# Recognizing a charged helical surface on the SAMD12 SAM domain

The SAM domain of human sterile alpha motif domain-containing protein 12 (SAMD12) posed a problem of charge and hydration. The site held arginines, a lysine and an aspartate alongside histidine, isoleucine and methionine. Water solvates charged groups well, so a partner covering such a surface must make up for the interactions it displaces.

Target sequence: WTQQDVCKWLKKHCPNQYQIYSESFKQHDITGRALLRLTDKKLERMGIAQENLRQHILQQVLQLKVR

Starting design, a minibinder of 93 residues: PPSRALRERVADEALRRFRRMMRRNFPGDAEVARRADETAELARRTGGDLAAIERILKPFVQEIAEKKGASPKRRSRISFVLENLMEDARELL

Here is the predicted structure of the unmutated complex.
């Protein structure tokens, strides 16, 4: 998964917040491997200040791991 | 154990991402771009030794961030990206 593939995943699974996440993920060069390593603390470092937004991303990542 | 060809391909990709990151964080700065290219070539000569590569890249990004007066936000982003590209490379080997 390239950074572009991660952005496509964000658009599909987080469409209401895509613009907020997309720029941060692009700036931090988040690959598919990096996506699977994300934590709440890392998302906060990336500038995602709202806890509910961070938890939403982490829930989507968790569902990706379960598949 | 990983082959020499695999180690070199993994390192080359990591170094490509490093050069892109430096250009992205210091846009239009030809000196930074030139020095990033030179530093990447030095790191490539390690033959895919990721520990040696990281020892070369970390001091370089610190030097550039200081010289160019990078904000704490930009320094945090550069550090974060460098950590990730190195970890991605380690996972492939």
């Amino acid at each position: 998964w390239t950074q572009q593939d991660v952005c496509k995943w964000l658009k599909k699974h987080c469409p209401n917040q895509y613009q907020i996440y997309s720029e941060s993920f692009k700036q931090h060069d988040i690959t598919g491997r990096a996506l699977l390593r994300l934590t709440d603390k890392k998302l906060e470092r990336m500038g995602i200040a709202q806890e509910n937004l961070r938890q939403h991303i982490l829930q989507q990542v968790l569902q990706l791991k379960v598949r | 154990p990983p082959s020499r060809a695999l180690r070199e391909r993994v390192a080359d990709e990591a170094l490509r991402r490093f050069r892109r990151m430096m250009r992205r964080n210091f846009p239009g700065d030809a000196e930074v771009a030139r020095r990033a290219d030179e530093t990447a070539e030095l790191a490539r000569r390690t033959g895919g030794d990721l520990a040696a590569i990281e020892r070369i890249l970390k001091p370089f990004v610190q030097e550039i961030a200081e010289k160019k007066g990078a904000s704490p936000k930009r320094r945090s982003r550069i550090s974060f990206v460098l950590e990730n590209l190195m970890e991605d490379a380690r996972e492939l080997l």

All structures and binding effects described here were computed, and none was measured.

The starting binder met the target mainly through helix 4. Its Arg77, Phe80 and Val81 gathered around target His28, and its Glu83 paired with target Arg45. Farther along, binder Asn84, Glu87, Asp88, Glu91 and Leu92 faced target Arg33 and Arg37. From helix 1, binder Arg17 formed a salt bridge with target Asp29. At each step, a script applied mutations to the best design so far.

## The outer scaffold and the patch around target His28

Step 1 combined p.Pro1Ser, at the binder's amino terminus, with p.Ala65Phe in helix 3. Neither original residue had a steady contact with the target. Predicted binding was improved, and both mutations were carried forward. The new residues also stayed clear of the target, so contacts did not explain the gain. An effect on the binder's own fold was possible, but neither mutation could be credited separately.

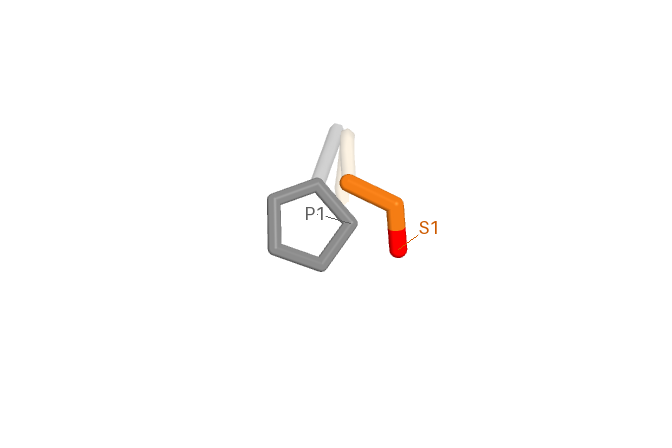
Close-up of p.Pro1Ser, with the old side chain gray and the new one orange; target residues, blue when shown, were too distant to draw. In every panel, a dashed line is a polar contact in that particular model; the description keeps to bonds found in a majority of the models.

Step 2 introduced p.Ser76Tyr and p.Phe80Tyr in helix 4. Ser76 had only grazed target Arg45, whereas Phe80 had rested against target His28, Lys42 and Met46. Predicted binding was greatly reduced, and the pair was discarded. The complex could not be modelled with confidence, leaving the new contacts unknown. A hydroxyl at position 80 may have been costly to bury, or a large ring at position 76 may have crowded the interface.

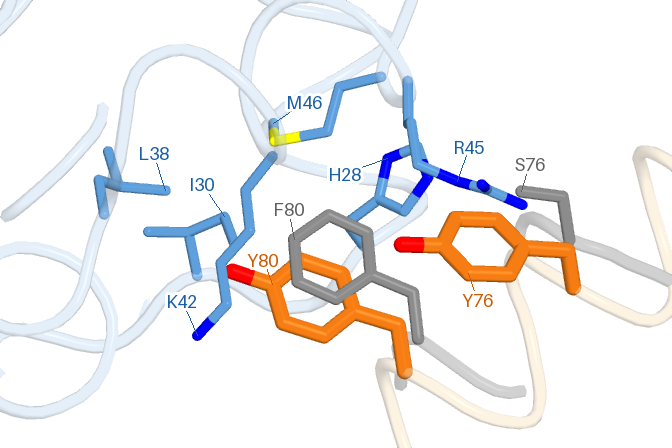
Close-up of p.Ser76Tyr and p.Phe80Tyr with target His28, Ile30, Leu38, Lys42, Arg45 and Met46.

## The flanks at target Arg33 and Gln27

In step 3, p.Glu91Gln and p.Leu92Tyr altered the end of helix 4. Glu91 had formed salt bridges with target Arg33 and Arg37, and both binder residues had lain against Arg33. The pair reduced predicted binding and was not kept. Both new side chains still touched Arg33, but Gln91 offered a hydrogen bond to Arg37 in place of the salt bridges. Binder Asp88 also shifted its packing from target Arg33 to Thr31. Lost charge pairing was a plausible cause, although the tyrosine may have contributed.

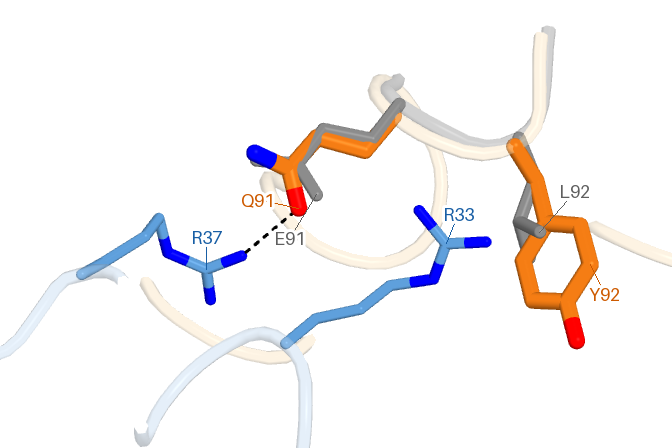
Close-up of p.Glu91Gln and p.Leu92Tyr with target Arg33 and Arg37.

Step 4 paired p.Arg24Lys in helix 1 with p.Arg77Ile in helix 4. Arg24 had brushed target Lys26 and Gln27, while Arg77 had leaned on target Gln27 and His28. Predicted binding was essentially unchanged, and the best design so far stood. Lys24 made no lasting contact, and binder Arg17 lost its salt bridge to target Asp29. Ile77 kept the arginine's partners, suggesting that this position supplied packing surface more than charge.

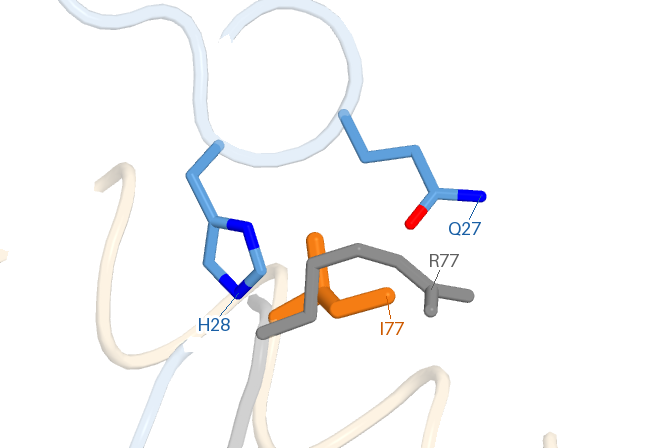
Close-up of p.Arg77Ile with target Gln27 and His28.

Step 5 restored the original first residue through p.Ser1Pro and added p.Leu92Glu. Ser1 had no steady partner, and Leu92 had packed against target Arg33. Predicted binding was reduced, so neither mutation was retained. Glu92 formed a salt bridge with Arg33, and binder Glu87 traded packing for a salt bridge with target Arg37. Binder Asp88 gained packing against target Thr31, while binder Val81 lost touch with target Asp29. The added ion pairs may have been worth less than the lost packing, but the returning proline complicated that inference.

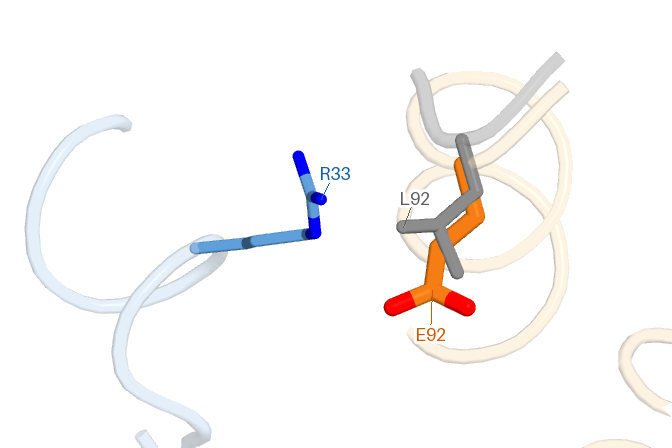
Close-up of p.Leu92Glu with target Arg33.

## The amino-terminal half of helix 4

Step 6 brought together p.Ser76Glu and p.Arg77Ile. The serine had made glancing contact with target Arg45, and the arginine had lain along target Gln27 and His28. Predicted binding stayed about the same, and the pair was set aside. Glu76 formed a salt bridge with Arg45, Ile77 preserved the packing, and the bridge between binder Arg17 and target Asp29 again disappeared. The gain and loss may have cancelled, or another acid may have offered little to an arginine already paired with binder Glu83.

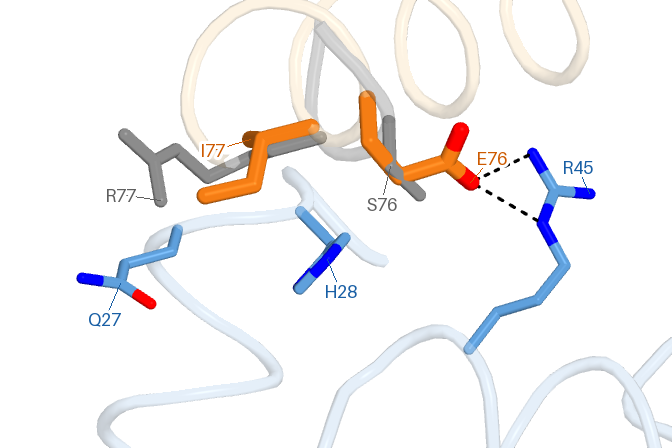
Close-up of p.Ser76Glu and p.Arg77Ile with target Gln27, His28 and Arg45.

In step 7, p.Pro72Lys replaced a residue near the start of helix 4 that had no regular contact with the target. This left predicted binding much as it was, and the proline stayed. Lys72 found no partner either, although binder Val81 ceased to touch target Asp29. The position probably lay too far from the site for its charge to matter.

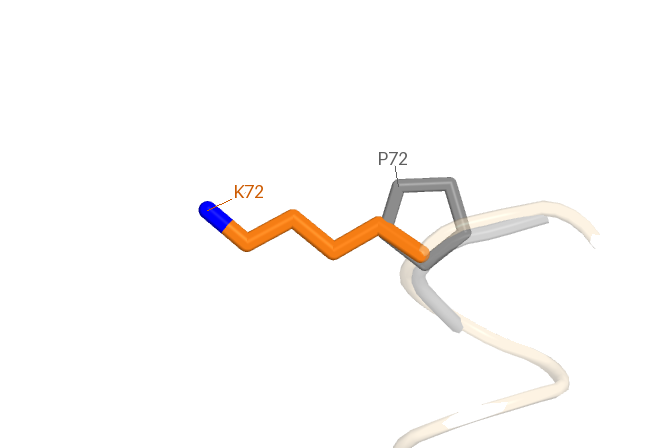
Close-up of p.Pro72Lys, with no target residue near enough to draw.

Step 8 made the single mutation p.Val81Ile, where valine had sat against target His28 and Asp29. Predicted binding was slightly improved, and this became the best design so far. Ile81 packed against His28 but no longer against Asp29, so the gain did not come from reaching new residues. Its extra carbon may have fitted the histidine better, and isoleucine also suits a helix somewhat better than valine does.

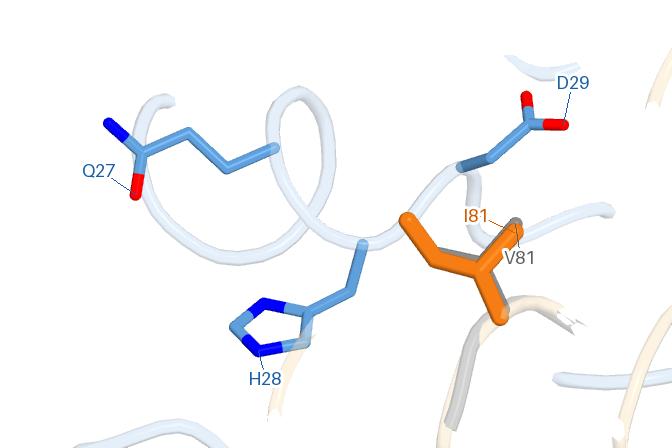
Close-up of p.Val81Ile with target Gln27, His28 and Asp29.

## The rim and the surface beyond it

Step 9 combined p.Arg24Ala with p.Lys73Glu. Arg24 had just reached target Lys26, and Lys73 in helix 4 had no consistent contact. There was no appreciable change in predicted binding, and neither mutation was adopted. Neither new residue engaged the target, which suggested that the light touch of Arg24 was dispensable.

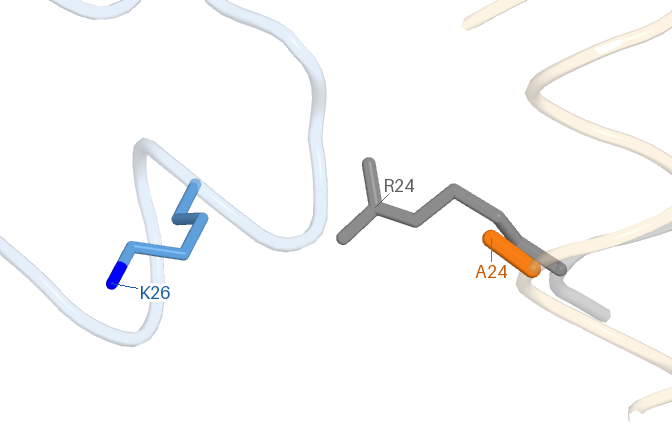
Close-up of p.Arg24Ala with target Lys26.

Step 10 applied p.Lys73Glu alone, reversing the charge of that same unengaged lysine. Predicted binding was again about the same, and the lysine remained. Glu73 stayed off the target. Elsewhere, binder Arg17 gained a hydrogen bond to the backbone of target Asp29, and binder Glu91 lost its packing against target Arg37. The result made it unlikely that the mutations of step 9 had hidden large opposing effects.

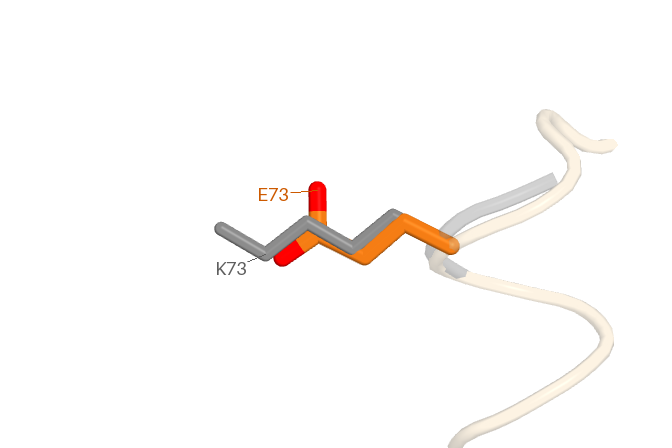
Close-up of p.Lys73Glu, with no target residue within drawing range.

Step 11 placed p.Ala36Ser in helix 2, where alanine had made no sustained contact with the target. With predicted binding effectively unchanged, the mutation was not carried forward. Ser36 likewise had no target partner, so its hydroxyl presumably added nothing to recognition.

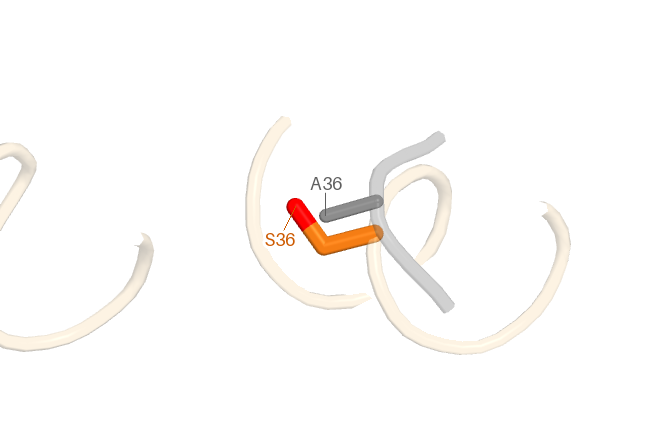
Close-up of p.Ala36Ser, with no target residue close enough to show.

## Helix 4 opposite the target's arginines

Step 12 introduced p.Glu83Lys and p.Asp88Ser. Glu83 had formed a salt bridge with target Arg45. Asp88 had hydrogen-bonded to target Thr31, packed against Arg33 and paired with Arg37. Predicted binding was sharply reduced, and both mutations were rejected. No reliable arrangement of the complex emerged. Lysine probably repelled Arg45, and a small neutral serine was unlikely to replace the aspartate's network, but their shares of the loss could not be separated.

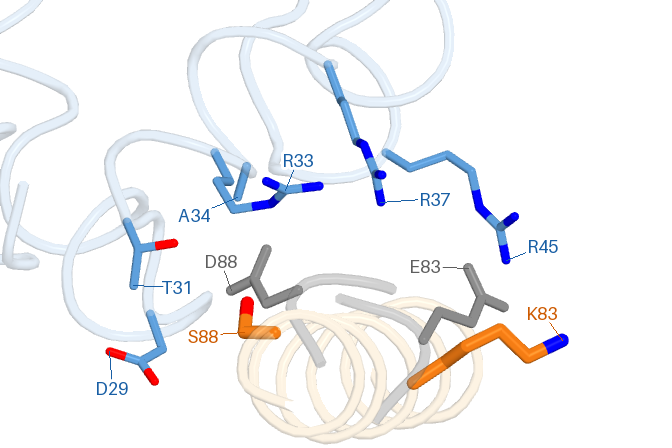
Close-up of p.Glu83Lys and p.Asp88Ser with target Asp29, Thr31, Arg33, Ala34, Arg37 and Arg45.

In step 13, p.Leu92Asp alone replaced the leucine lying against target Arg33. The mutation reduced predicted binding and was dropped. Asp92 did form a salt bridge with Arg33, as glutamate had in step 5. An acid here may have been unfavorable beside binder Asp88 and Glu91 and at the negative end of the helix dipole. Aspartate is also a poor helix former.

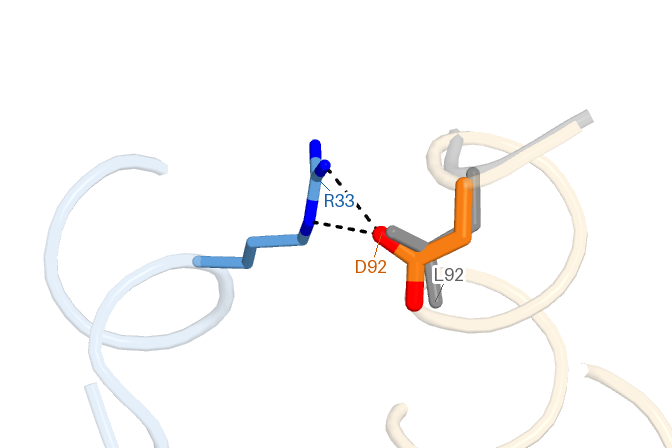
Close-up of p.Leu92Asp with target Arg33.

Step 14 joined p.Arg74Ile to p.Leu92Ala. Arg74 had no steady target contact, while Leu92 still rested on target Arg33. Predicted binding was slightly improved, and both mutations were kept. Ile74 did not engage the target and Ala92 only skimmed Arg33, so contacts did not account for the gain. An uncharged, helix-favoring residue may have sufficed at position 92, though either mutation could have been responsible.

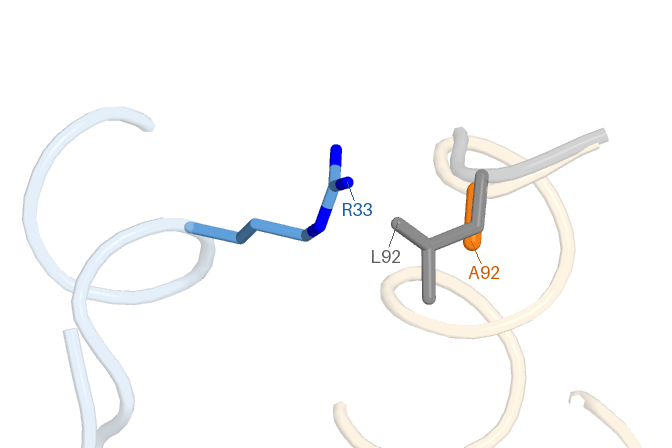
Close-up of p.Leu92Ala with target Arg33.

## The interface as a whole

The best design overall came from step 14 and carried p.Pro1Ser, p.Ala65Phe, p.Arg74Ile, p.Val81Ile and p.Leu92Ala. Its predicted binding was greatly improved over the start, although the interface was modelled with only moderate confidence.

Final sequence: SPSRALRERVADEALRRFRRMMRRNFPGDAEVARRADETAELARRTGGDLAAIERILKPFVQEIFEKKGASPKIRSRISFILENLMEDAREAL

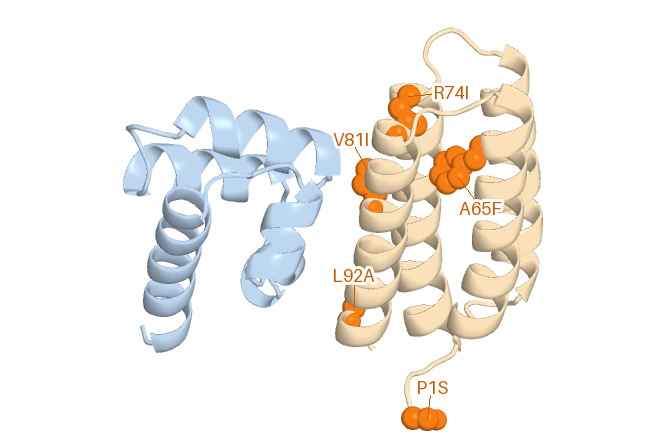
The whole final complex, with the target pale blue, the binder pale orange and the side chains that differ from the start as orange spheres.

The predictions favored a helix that combined nonpolar packing with well-placed acids. Binder Phe80 lay against target His28, Lys42, Arg45 and Met46. Beside it, isoleucine was slightly preferred to valine at position 81, and position 77 appeared to accept arginine or isoleucine. Binder Glu83 paired with target Arg45, while Asp88 and Glu91 served the patch formed by target Thr31, Arg33 and Arg37. Support for the phenylalanine and these acids came only from paired mutations. Binder Asn84 and Glu87 also contacted target Arg37, and binder Arg17 paired with target Asp29, but these were never varied.

The predictions disfavored tyrosines together at positions 76 and 80, as well as the designs that removed established acids. They also disfavored an extra acid at position 92, where designs with leucine or alanine fared better. For this target, the modelled preference was to preserve the existing ion pairs and the nonpolar packing beside them, since an added salt bridge did not by itself ensure better predicted binding.